Student: The target is a MYND-type domain-containing protein from leotiomyceta, possibly just one domain: MYQSRAPAAHNPGTNFRGPRGPLKHRCGLCLELKSKLLRCMGCQVVRYCSREHQVQHRQDHKSVCNKIKRYRSTVDREDHAIRNATPDFMTPANAFETNVGHFWSTLNTRDYMRARFELADTIRRLGTLDGVTEALDHMRDMLRLCRSDNMGIRHLVPAMMLQLDQDGECYDFVK

The starting design is a 65-residue minibinder: MLKEYILNILRKLLKEGDSNEVAYYLTEFMSNAKKGGKEEEYYEIFREIIIEIIEERRERRRRRR

Predicted structure:
């Protein structure tokens, strides 16, 4: 039996743990639904209703924000390395154009896939609409790039589809 | 049986809670199973719950119209 925790952002003070209803854009500090939210420029997956709330949340957010920034930077570097690879007997010039479906069969694509998974897994755990949306986009694209799913990520996809109310796609994925 | 035990707990949570909350816990359970190398075993268990959530949402939408 696993113990699971509700997202830190969800605490209605009543009966059930975790977020109720569809994910929505909320302030990372006060958790209020607002029509106008400022996005954190560092991690890009947390929003705030004011600069004051962003500053107040900074100490609690700083560690995960820096971690996300590092993973984004690593993914960008690995992406660039793949696109600009010097071709040799085992390395195509640009695997994104020639090796779709086989992104585990070359050494440079494995580093990319690992970095991209770490980014996706980190941002989904925040439980924000932005984070879960981007994480699912990463994982779907990773499955397209690596049909054999050597990292075993396919099992995470349907529950995230449910978190985003993508019921039709989820059914097609698990049937 | 472990499979039946987990399914009964999740069905109870779904009945008394919100399906979005259950979806969040399913993601965490699968992430933990992946760390332990048991993702395929737990996926087969949770697939039934996933389908039940989808069908319940579809039925609720019909009743609200």
């Amino acid at each position: 039996m696993y113990q699971s925790r509700a997202p830190a952002a969800h605490n209605p003070g009543t009966n059930f743990r975790g977020p109720r209803g569809p994910l929505k854009h909320r302030c990372g500090l006060c958790l209020e639904l607002k029509s106008k939210l400022l996005r954190c420029m560092g991690c890009q997956v947390v929003r705030y209703c004011s600069r004051e709330h962003q500053v107040q949340h900074r100490q609690d957010h700083k560690s995960v924000c820096n971690k996300i920034k590092r993973y984004r930077s690593t993914v960008d570097r690995e992406d660039h390395a793949i696109r600009n690879a010097t071709p040799d007997f085992m390395t195509p010039a640009n695997a994104f154009e020639t090796n779709v479906g086989h992104f585990w069969s070359t050494l440079n694509t494995r580093d990319y896939m690992r970095a991209r998974f770490e980014l996706a897994d980190t941002i989904r755990r925040l439980g924000t609409l932005d984070g879960v949306t981007e994480a699912l986009d990463h994982m779907r694209d990773m499955l397209r790039l690596c049909r054999s799913d050597n990292m075993g990520i396919r099992h995470l996809v349907p529950a995230m589809m449910l978190q985003l109310d993508q019921d039709g796609e989820c059914y097609d994925f698990v049937k | 049986m472990l499979k039946e035990y987990i399914l009964n707990i999740l069905r109870k949570l779904l009945k008394e809670g919100d399906s979005n909350e259950v979806a969040y816990y399913l993601t965490e359970f699968m992430s933990n199973a992946k760390k332990g190398g048991k993702e395929e075993e737990y996926y087969e268990i949770f697939r039934e719950i996933i389908i039940e959530i989808i069908e319940e949402r579809r039925e609720r939408r019909r009743r609200r119209r």

How does it sit?

Tutor: Its second helix lies against the target's loop around Phe16 to Gly21 and reaches Arg124 and Gln163. Its third covers target His155, Pro158, Leu162 and Val174, with binder Arg57 pairing with target Asp165 and Asp167. Every structure and outcome here is computed, with no experimental confirmation.

Student: If we introduce Thr27→Val and Lys34→Arg, should we expect improvement?

Tutor: Yes, improvement is expected, and this becomes the incumbent, the design to beat. Val27 gives up a hydrogen bond to target Gln163 but adds nonpolar contact with Ala159 and Met160. Arg34 keeps the bond to target Met151's backbone. Better packing may help, though neither mutation is isolated.

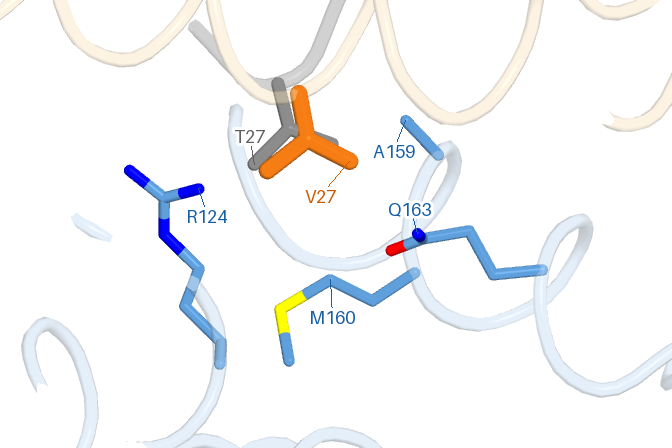
Thr27→Val near Arg124, Ala159, Met160 and Gln163, with the old side chain gray, the new orange and target residues blue. Throughout, dashed lines are the polar contacts of just the one model drawn; only those that persist from model to model count as bonds in the text.

Student: Does Ile50→Arg improve complementarity?

Tutor: No, predicted binding worsens greatly. Ile50 rests against target Pro158, Leu162 and Val174, and a long, positive side chain may not fit there. The variant has no reliable placement, so its contacts are unknown.

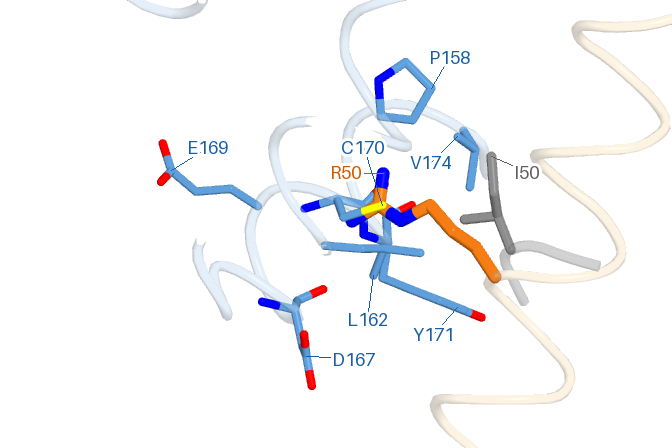
Ile50→Arg, laid onto the earlier pose, near target Pro158, Leu162 and Val174.

Student: What is the outlook for Tyr25→Leu with Glu40→Ala?

Tutor: Likely comparable to the incumbent. Position 25 trades target Phe16 for Thr14, and Ala40 loses the links to target Arg154 and His155. The binder shifts and forms other hydrogen bonds, which may compensate.

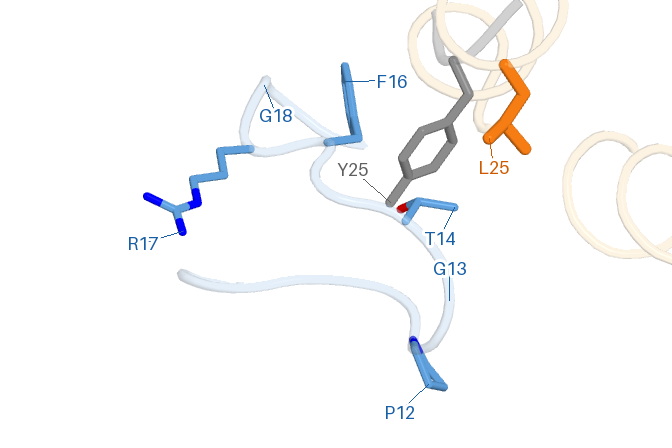
Tyr25→Leu near target Thr14 and Phe16.

Student: Should Asn20→Gln with Val27→Ile help?

Tutor: No, expect no meaningful change. Each adds one carbon and keeps its target partners: Gly21 for Gln20, and Arg124, Ala159 and Met160 for Ile27.

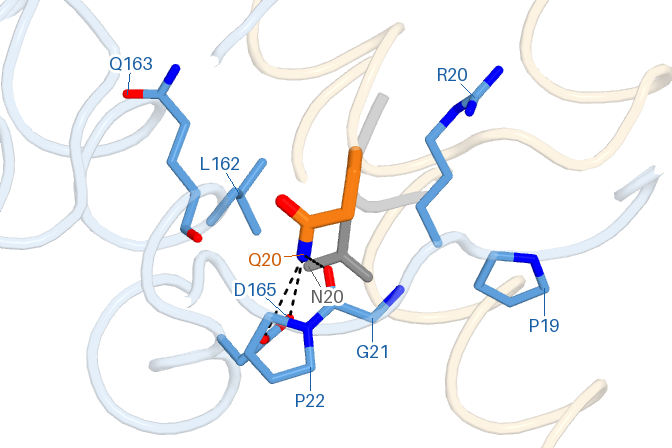
Asn20→Gln near target Gly21.

Student: Do Phe29→His and Tyr43→Leu improve the fit?

Tutor: No, modelled binding worsens. The old rings touch target Pro12 and His155 respectively; neither replacement holds a steady contact, and the binder moves. Either loss could be responsible.

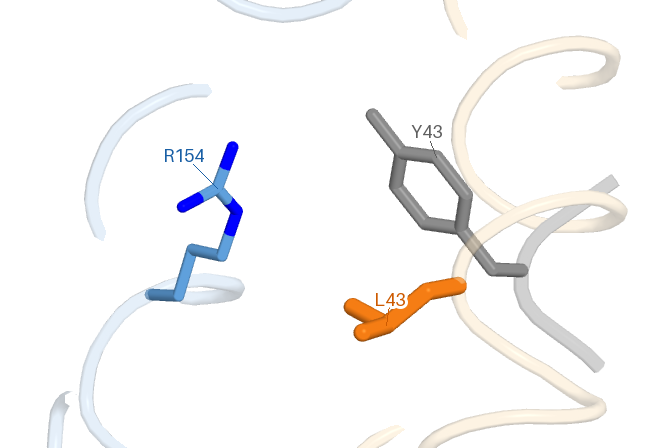
Tyr43→Leu near target Arg154, with the old binder laid onto the new pose.

Student: How should Ile50→Asp fare?

Tutor: Likely on a par with the incumbent. Asp50 still touches target Leu162 and Val174, exchanging Pro158 for Cys170. Since a short acid is tolerated, arginine's problem may be its length or positive charge rather than polarity itself.

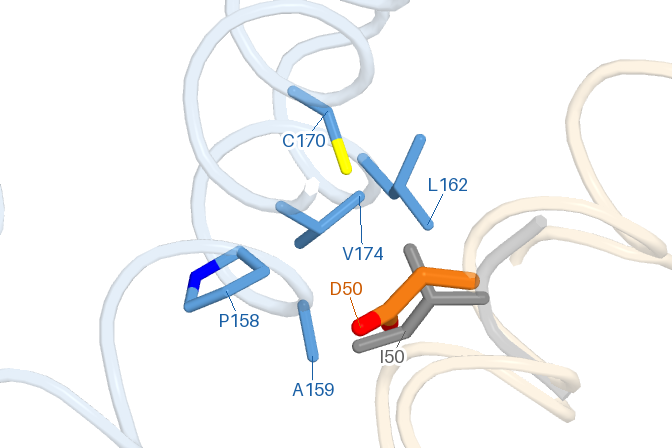
Ile50→Asp near target Pro158, Leu162, Cys170 and Val174.

Student: Would we expect a gain from Tyr43→His?

Tutor: No, expect little difference. The smaller ring stays against target His155 and adds a hydrogen bond, perhaps merely replacing one with water.

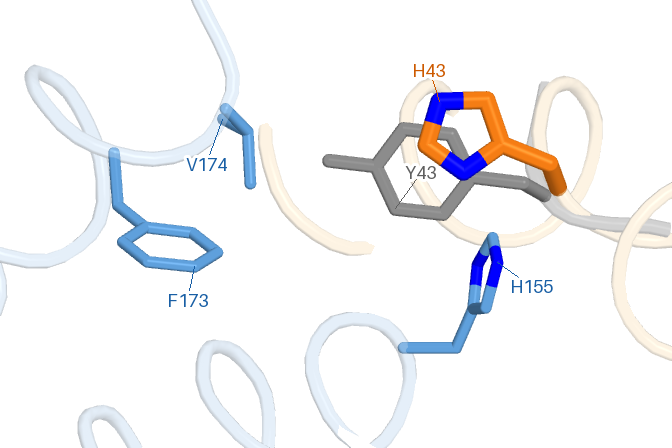
Tyr43→His near target His155.

Student: Is Leu26→Phe a better match?

Tutor: No, predicted binding declines. Leu26 grazes target Ala159, whereas the ring presses on His155, Pro158 and Ala159. The binder shifts and its Val27 loses that alanine, suggesting that the bulk displaces useful packing.

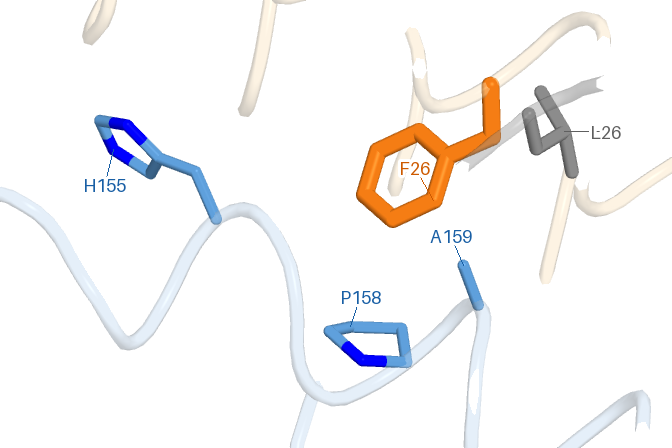
Leu26→Phe near target His155, Pro158 and Ala159.

Student: What is forecast for Met30→Gln with Tyr43→Trp?

Tutor: Likely much the same. Both keep target His155, while Gln30 adds Leu156 and Trp43 adds Pro158 and Val174. The contacts don't explain why broader coverage brings no gain.

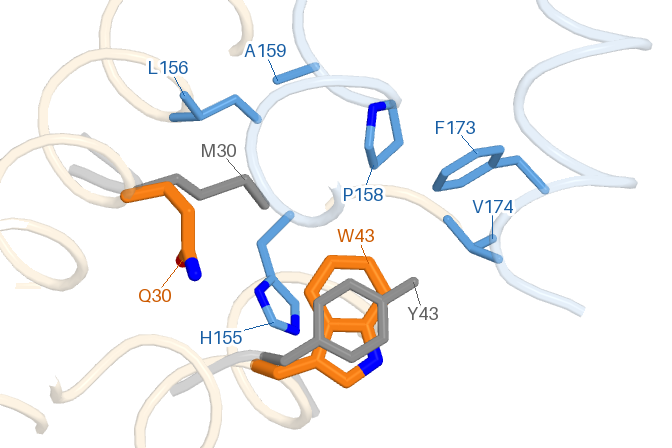
Tyr43→Trp and Met30→Gln near target His155, Leu156, Pro158 and Val174.

Student: If the next step is Ser19→Asn, should the binder improve?

Tutor: Yes, improvement is expected, making this the incumbent. Ser19 has no steady partner, and Asn19 only brushes target Gly21, Pro22 and Asp165. The benefit probably comes through a changed pose, in which binder Asn20 bonds to target Gln163, Ala23 meets target Ala159, and Val27 meets target Leu156.

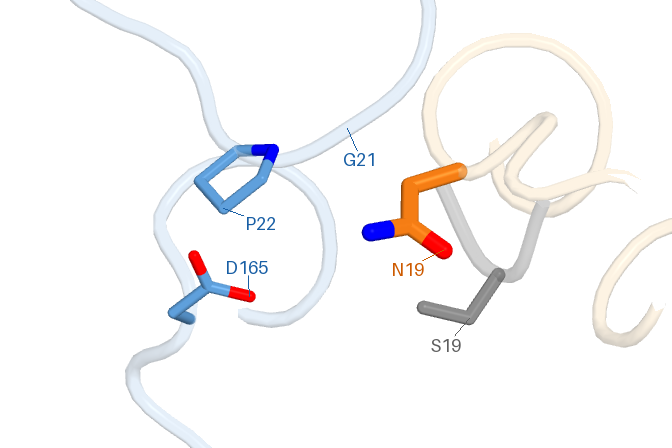
Ser19→Asn near target Gly21, Pro22 and Asp165, with the old binder laid onto the new pose.

Student: Do Asn20→Arg and Ile51→Phe improve complementarity?

Tutor: No, computed binding worsens. Arg20 exchanges target Gln163 for a salt bridge to Asp165, and Phe51 touches target Val174 as well as Tyr171. But the binder shifts, undoing the packing just gained at positions 23 and 27, which may outweigh these additions.

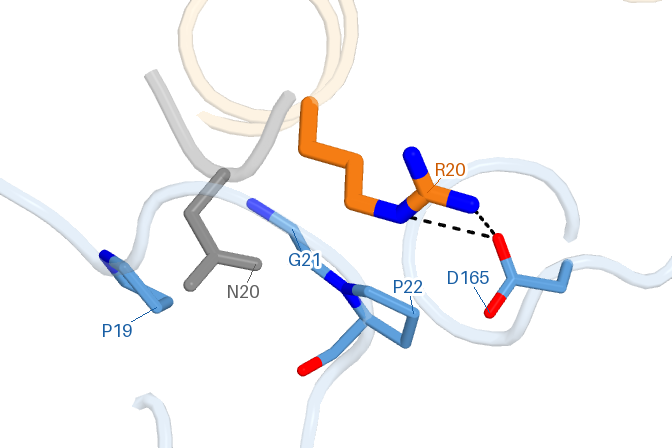
Asn20→Arg near target Gly21, Pro22 and Asp165, with the old binder laid onto the new pose.

Student: What is the outlook for Ile54→Asn?

Tutor: Likely impaired. Ile54 covers target Asp167, Cys170 and Tyr171; asparagine keeps only the tyrosine, and binder Arg57 loses its bond to target Leu162's backbone. A branched nonpolar side chain apparently fills this spot better.

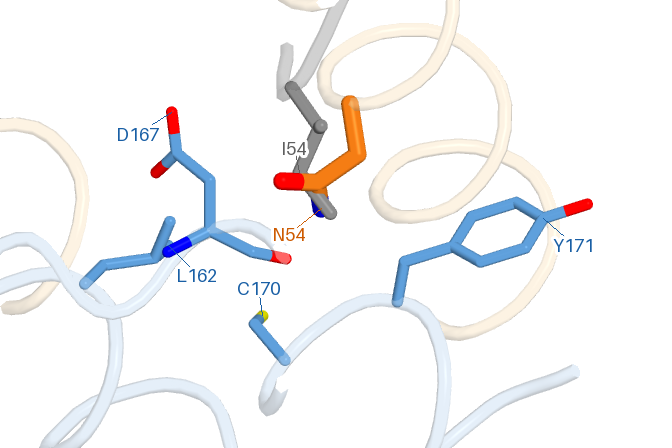
Ile54→Asn near target Asp167, Cys170 and Tyr171.

Student: Should Glu39→Thr, Phe46→Ala, Ile50→Met and Arg61→Leu together help?

Tutor: No, expect a decline. Met50 reaches more of the target, but Ala46 no longer covers target His155 and Pro158. Salt bridges also vanish, from position 39 to target Arg154 and from 61 to Asp165 and Asp167. The pose changes, and no single mutation can be blamed.

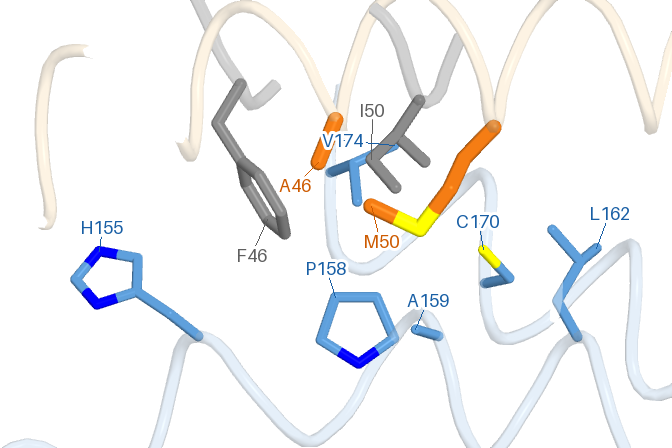
Ile50→Met and Phe46→Ala near target His155, Pro158, Leu162 and Val174.

Student: Do Asn20→Asp, Glu28→Ala, Arg47→Glu and Arg61→Lys improve the fit?

Tutor: No, predicted binding worsens sharply. In a shifted pose, Asp20 loses target Gln163, Glu47 hardly reaches target Val174, and Lys61 misses both aspartates. Position 28 has no steady partner either way. Adding acids near the target's acidic patch may contribute.

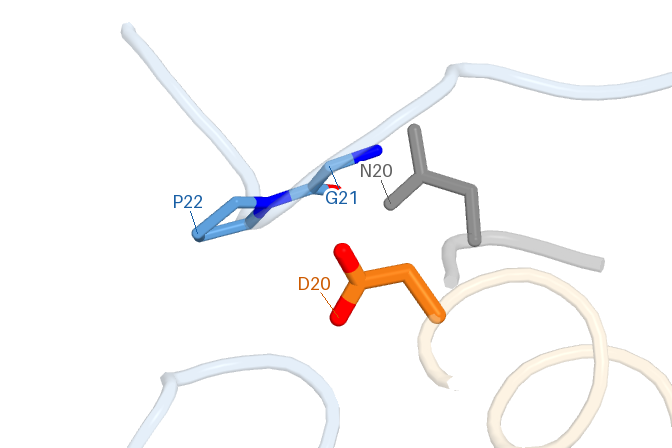
Asn20→Asp near target Gly21 and Pro22, with the old binder laid onto the new pose.

Student: How should Ala23→Gly with Met30→Gly fare?

Tutor: Likely worse than the incumbent. The binder moves and loses side-chain packing on target Ala159, Gln163 and His155, although Gly30's backbone bonds to that histidine. Glycines may also loosen the helix.

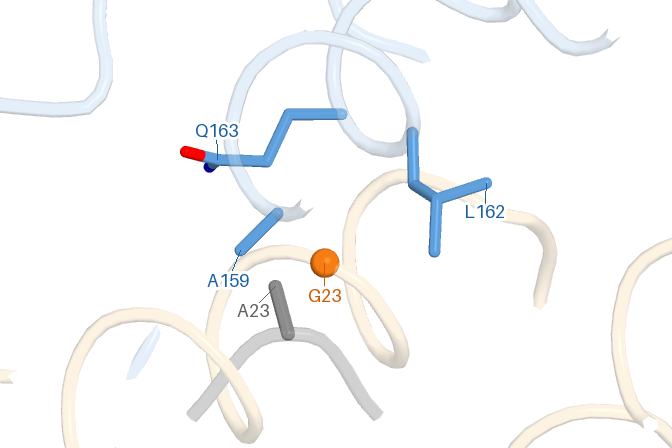
Ala23→Gly near target Ala159, Leu162 and Gln163.

Student: Would we expect a gain from Leu26→Met, Met30→Ile, Arg47→Met and Arg57→Tyr?

Tutor: No, expect a steep decline. Positions 30 and 47 keep their partners, and Met26 gains target Pro158 and Ala159 as the pose shifts. Tyr57, however, loses the salt bridges to target Asp165 and Asp167 and the bond to Leu162's backbone. That is a plausible cause, though not isolated.

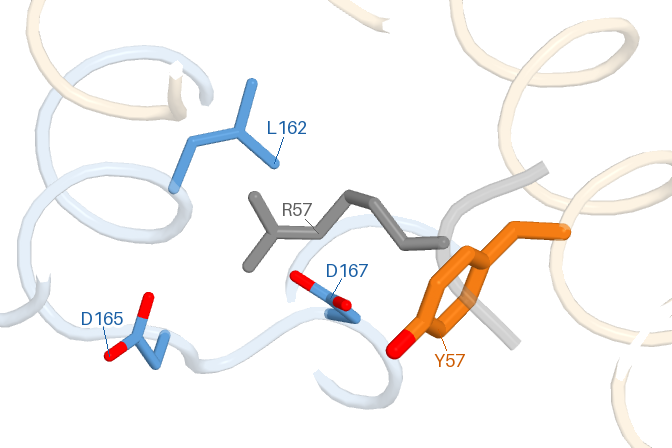
Arg57→Tyr near target Leu162, Asp165 and Asp167.

Student: Are Glu21→Met, Ala23→Tyr, Leu26→Trp and Tyr43→Trp a better match?

Tutor: No, modelled binding is far worse. Met21 gains target Phe16, Tyr23 bonds to target Arg124, and Trp43 spreads wider, while Trp26 only skims target His155. The binder shifts and its Glu39 loses target Arg154. Trp43 is tolerated in an earlier step, so bulk at 23 and 26 is more suspect.

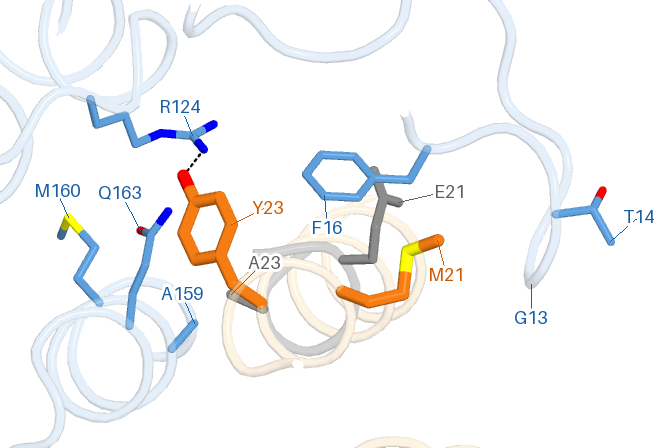
Ala23→Tyr and Glu21→Met near target Phe16, Arg124, Ala159 and Gln163.

Student: What is forecast for Arg34→Val with Ile51→Trp?

Tutor: Likely impaired. Valine's side chain cannot keep arginine's hydrogen bond to target Asn150's backbone, and position 51 moves from target Tyr171 to Val174. The binder also slips from target Ala159 and Gln163. Either mutation could drive this.

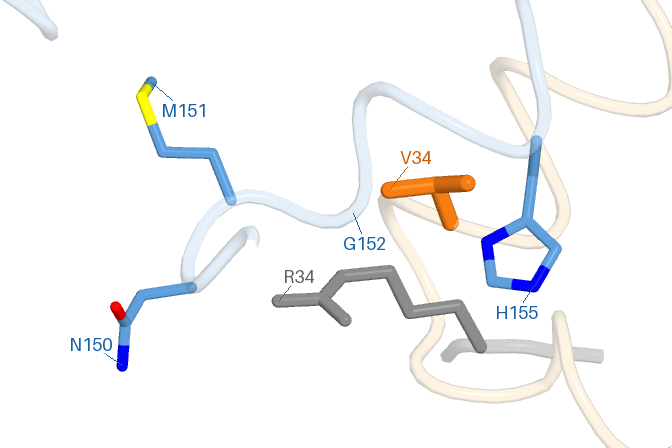
Arg34→Val near target Asn150, Met151 and Gly152.

Student: If we introduce Gly17→Asp, Asn20→Arg, Ser31→Asp and Ile50→Val, should we expect improvement?

Tutor: Yes, improvement is expected, and all four are kept. Asp17, Asp31 and Val50 preserve contacts with target Gly21, His155 and Val174 respectively. Binder Arg20 leaves target Gln163 to lie against Phe16, Gly18 and Leu23, bonding to the backbones of Pro19 and Gly127. That anchoring may help, but Arg20 sits differently and fares worse alongside Phe51, so it cannot take sole credit.

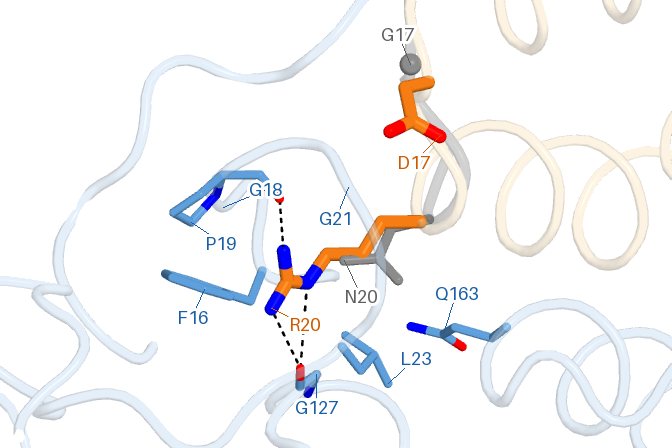
Asn20→Arg and Gly17→Asp near target Phe16, Pro19, Gly21, Leu23 and Gly127.

Student: Which design is best overall?

Tutor: This one, predicted to be far better than the start, with a confidently modelled interface. It carries Gly17→Asp, Ser19→Asn, Asn20→Arg, Thr27→Val, Ser31→Asp, Lys34→Arg and Ile50→Val: MLKEYILNILRKLLKEDDNREVAYYLVEFMDNARKGGKEEEYYEIFREIVIEIIEERRERRRRRR

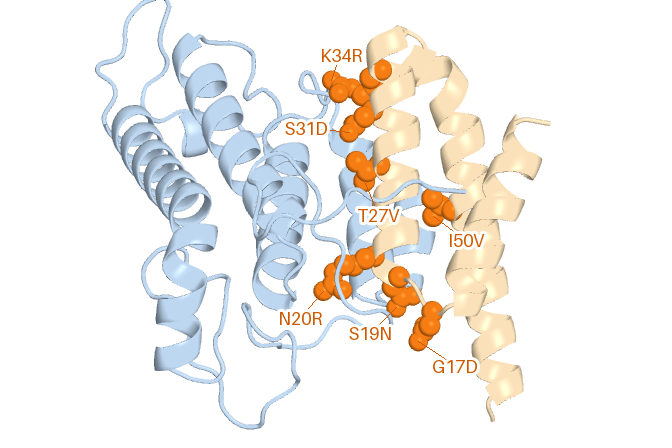
The final complex, with the target pale blue, the binder pale orange and side chains that differ from the start as orange spheres.

Student: What does this target want from a binder?

Tutor: The predictions favor compact nonpolar side chains at binder positions 23 and 27, facing target Ala159 and Leu156, and isoleucine at 54 against Cys170 and Tyr171. They favor a short residue at 50, and the best design keeps rings at 43 and 46 beside target His155.

Around that core, they favor asparagine at 19 and, with less certainty, arginines at 20 and 34 that reach the target's backbone, plus Arg57 facing target Asp165 and Asp167.

Avoid arginine at 50, phenylalanine at 26 and asparagine at 54. Combinations that add glycines to the second helix, put large rings at 23 or 51, or remove the third helix's arginines are also predicted to do worse.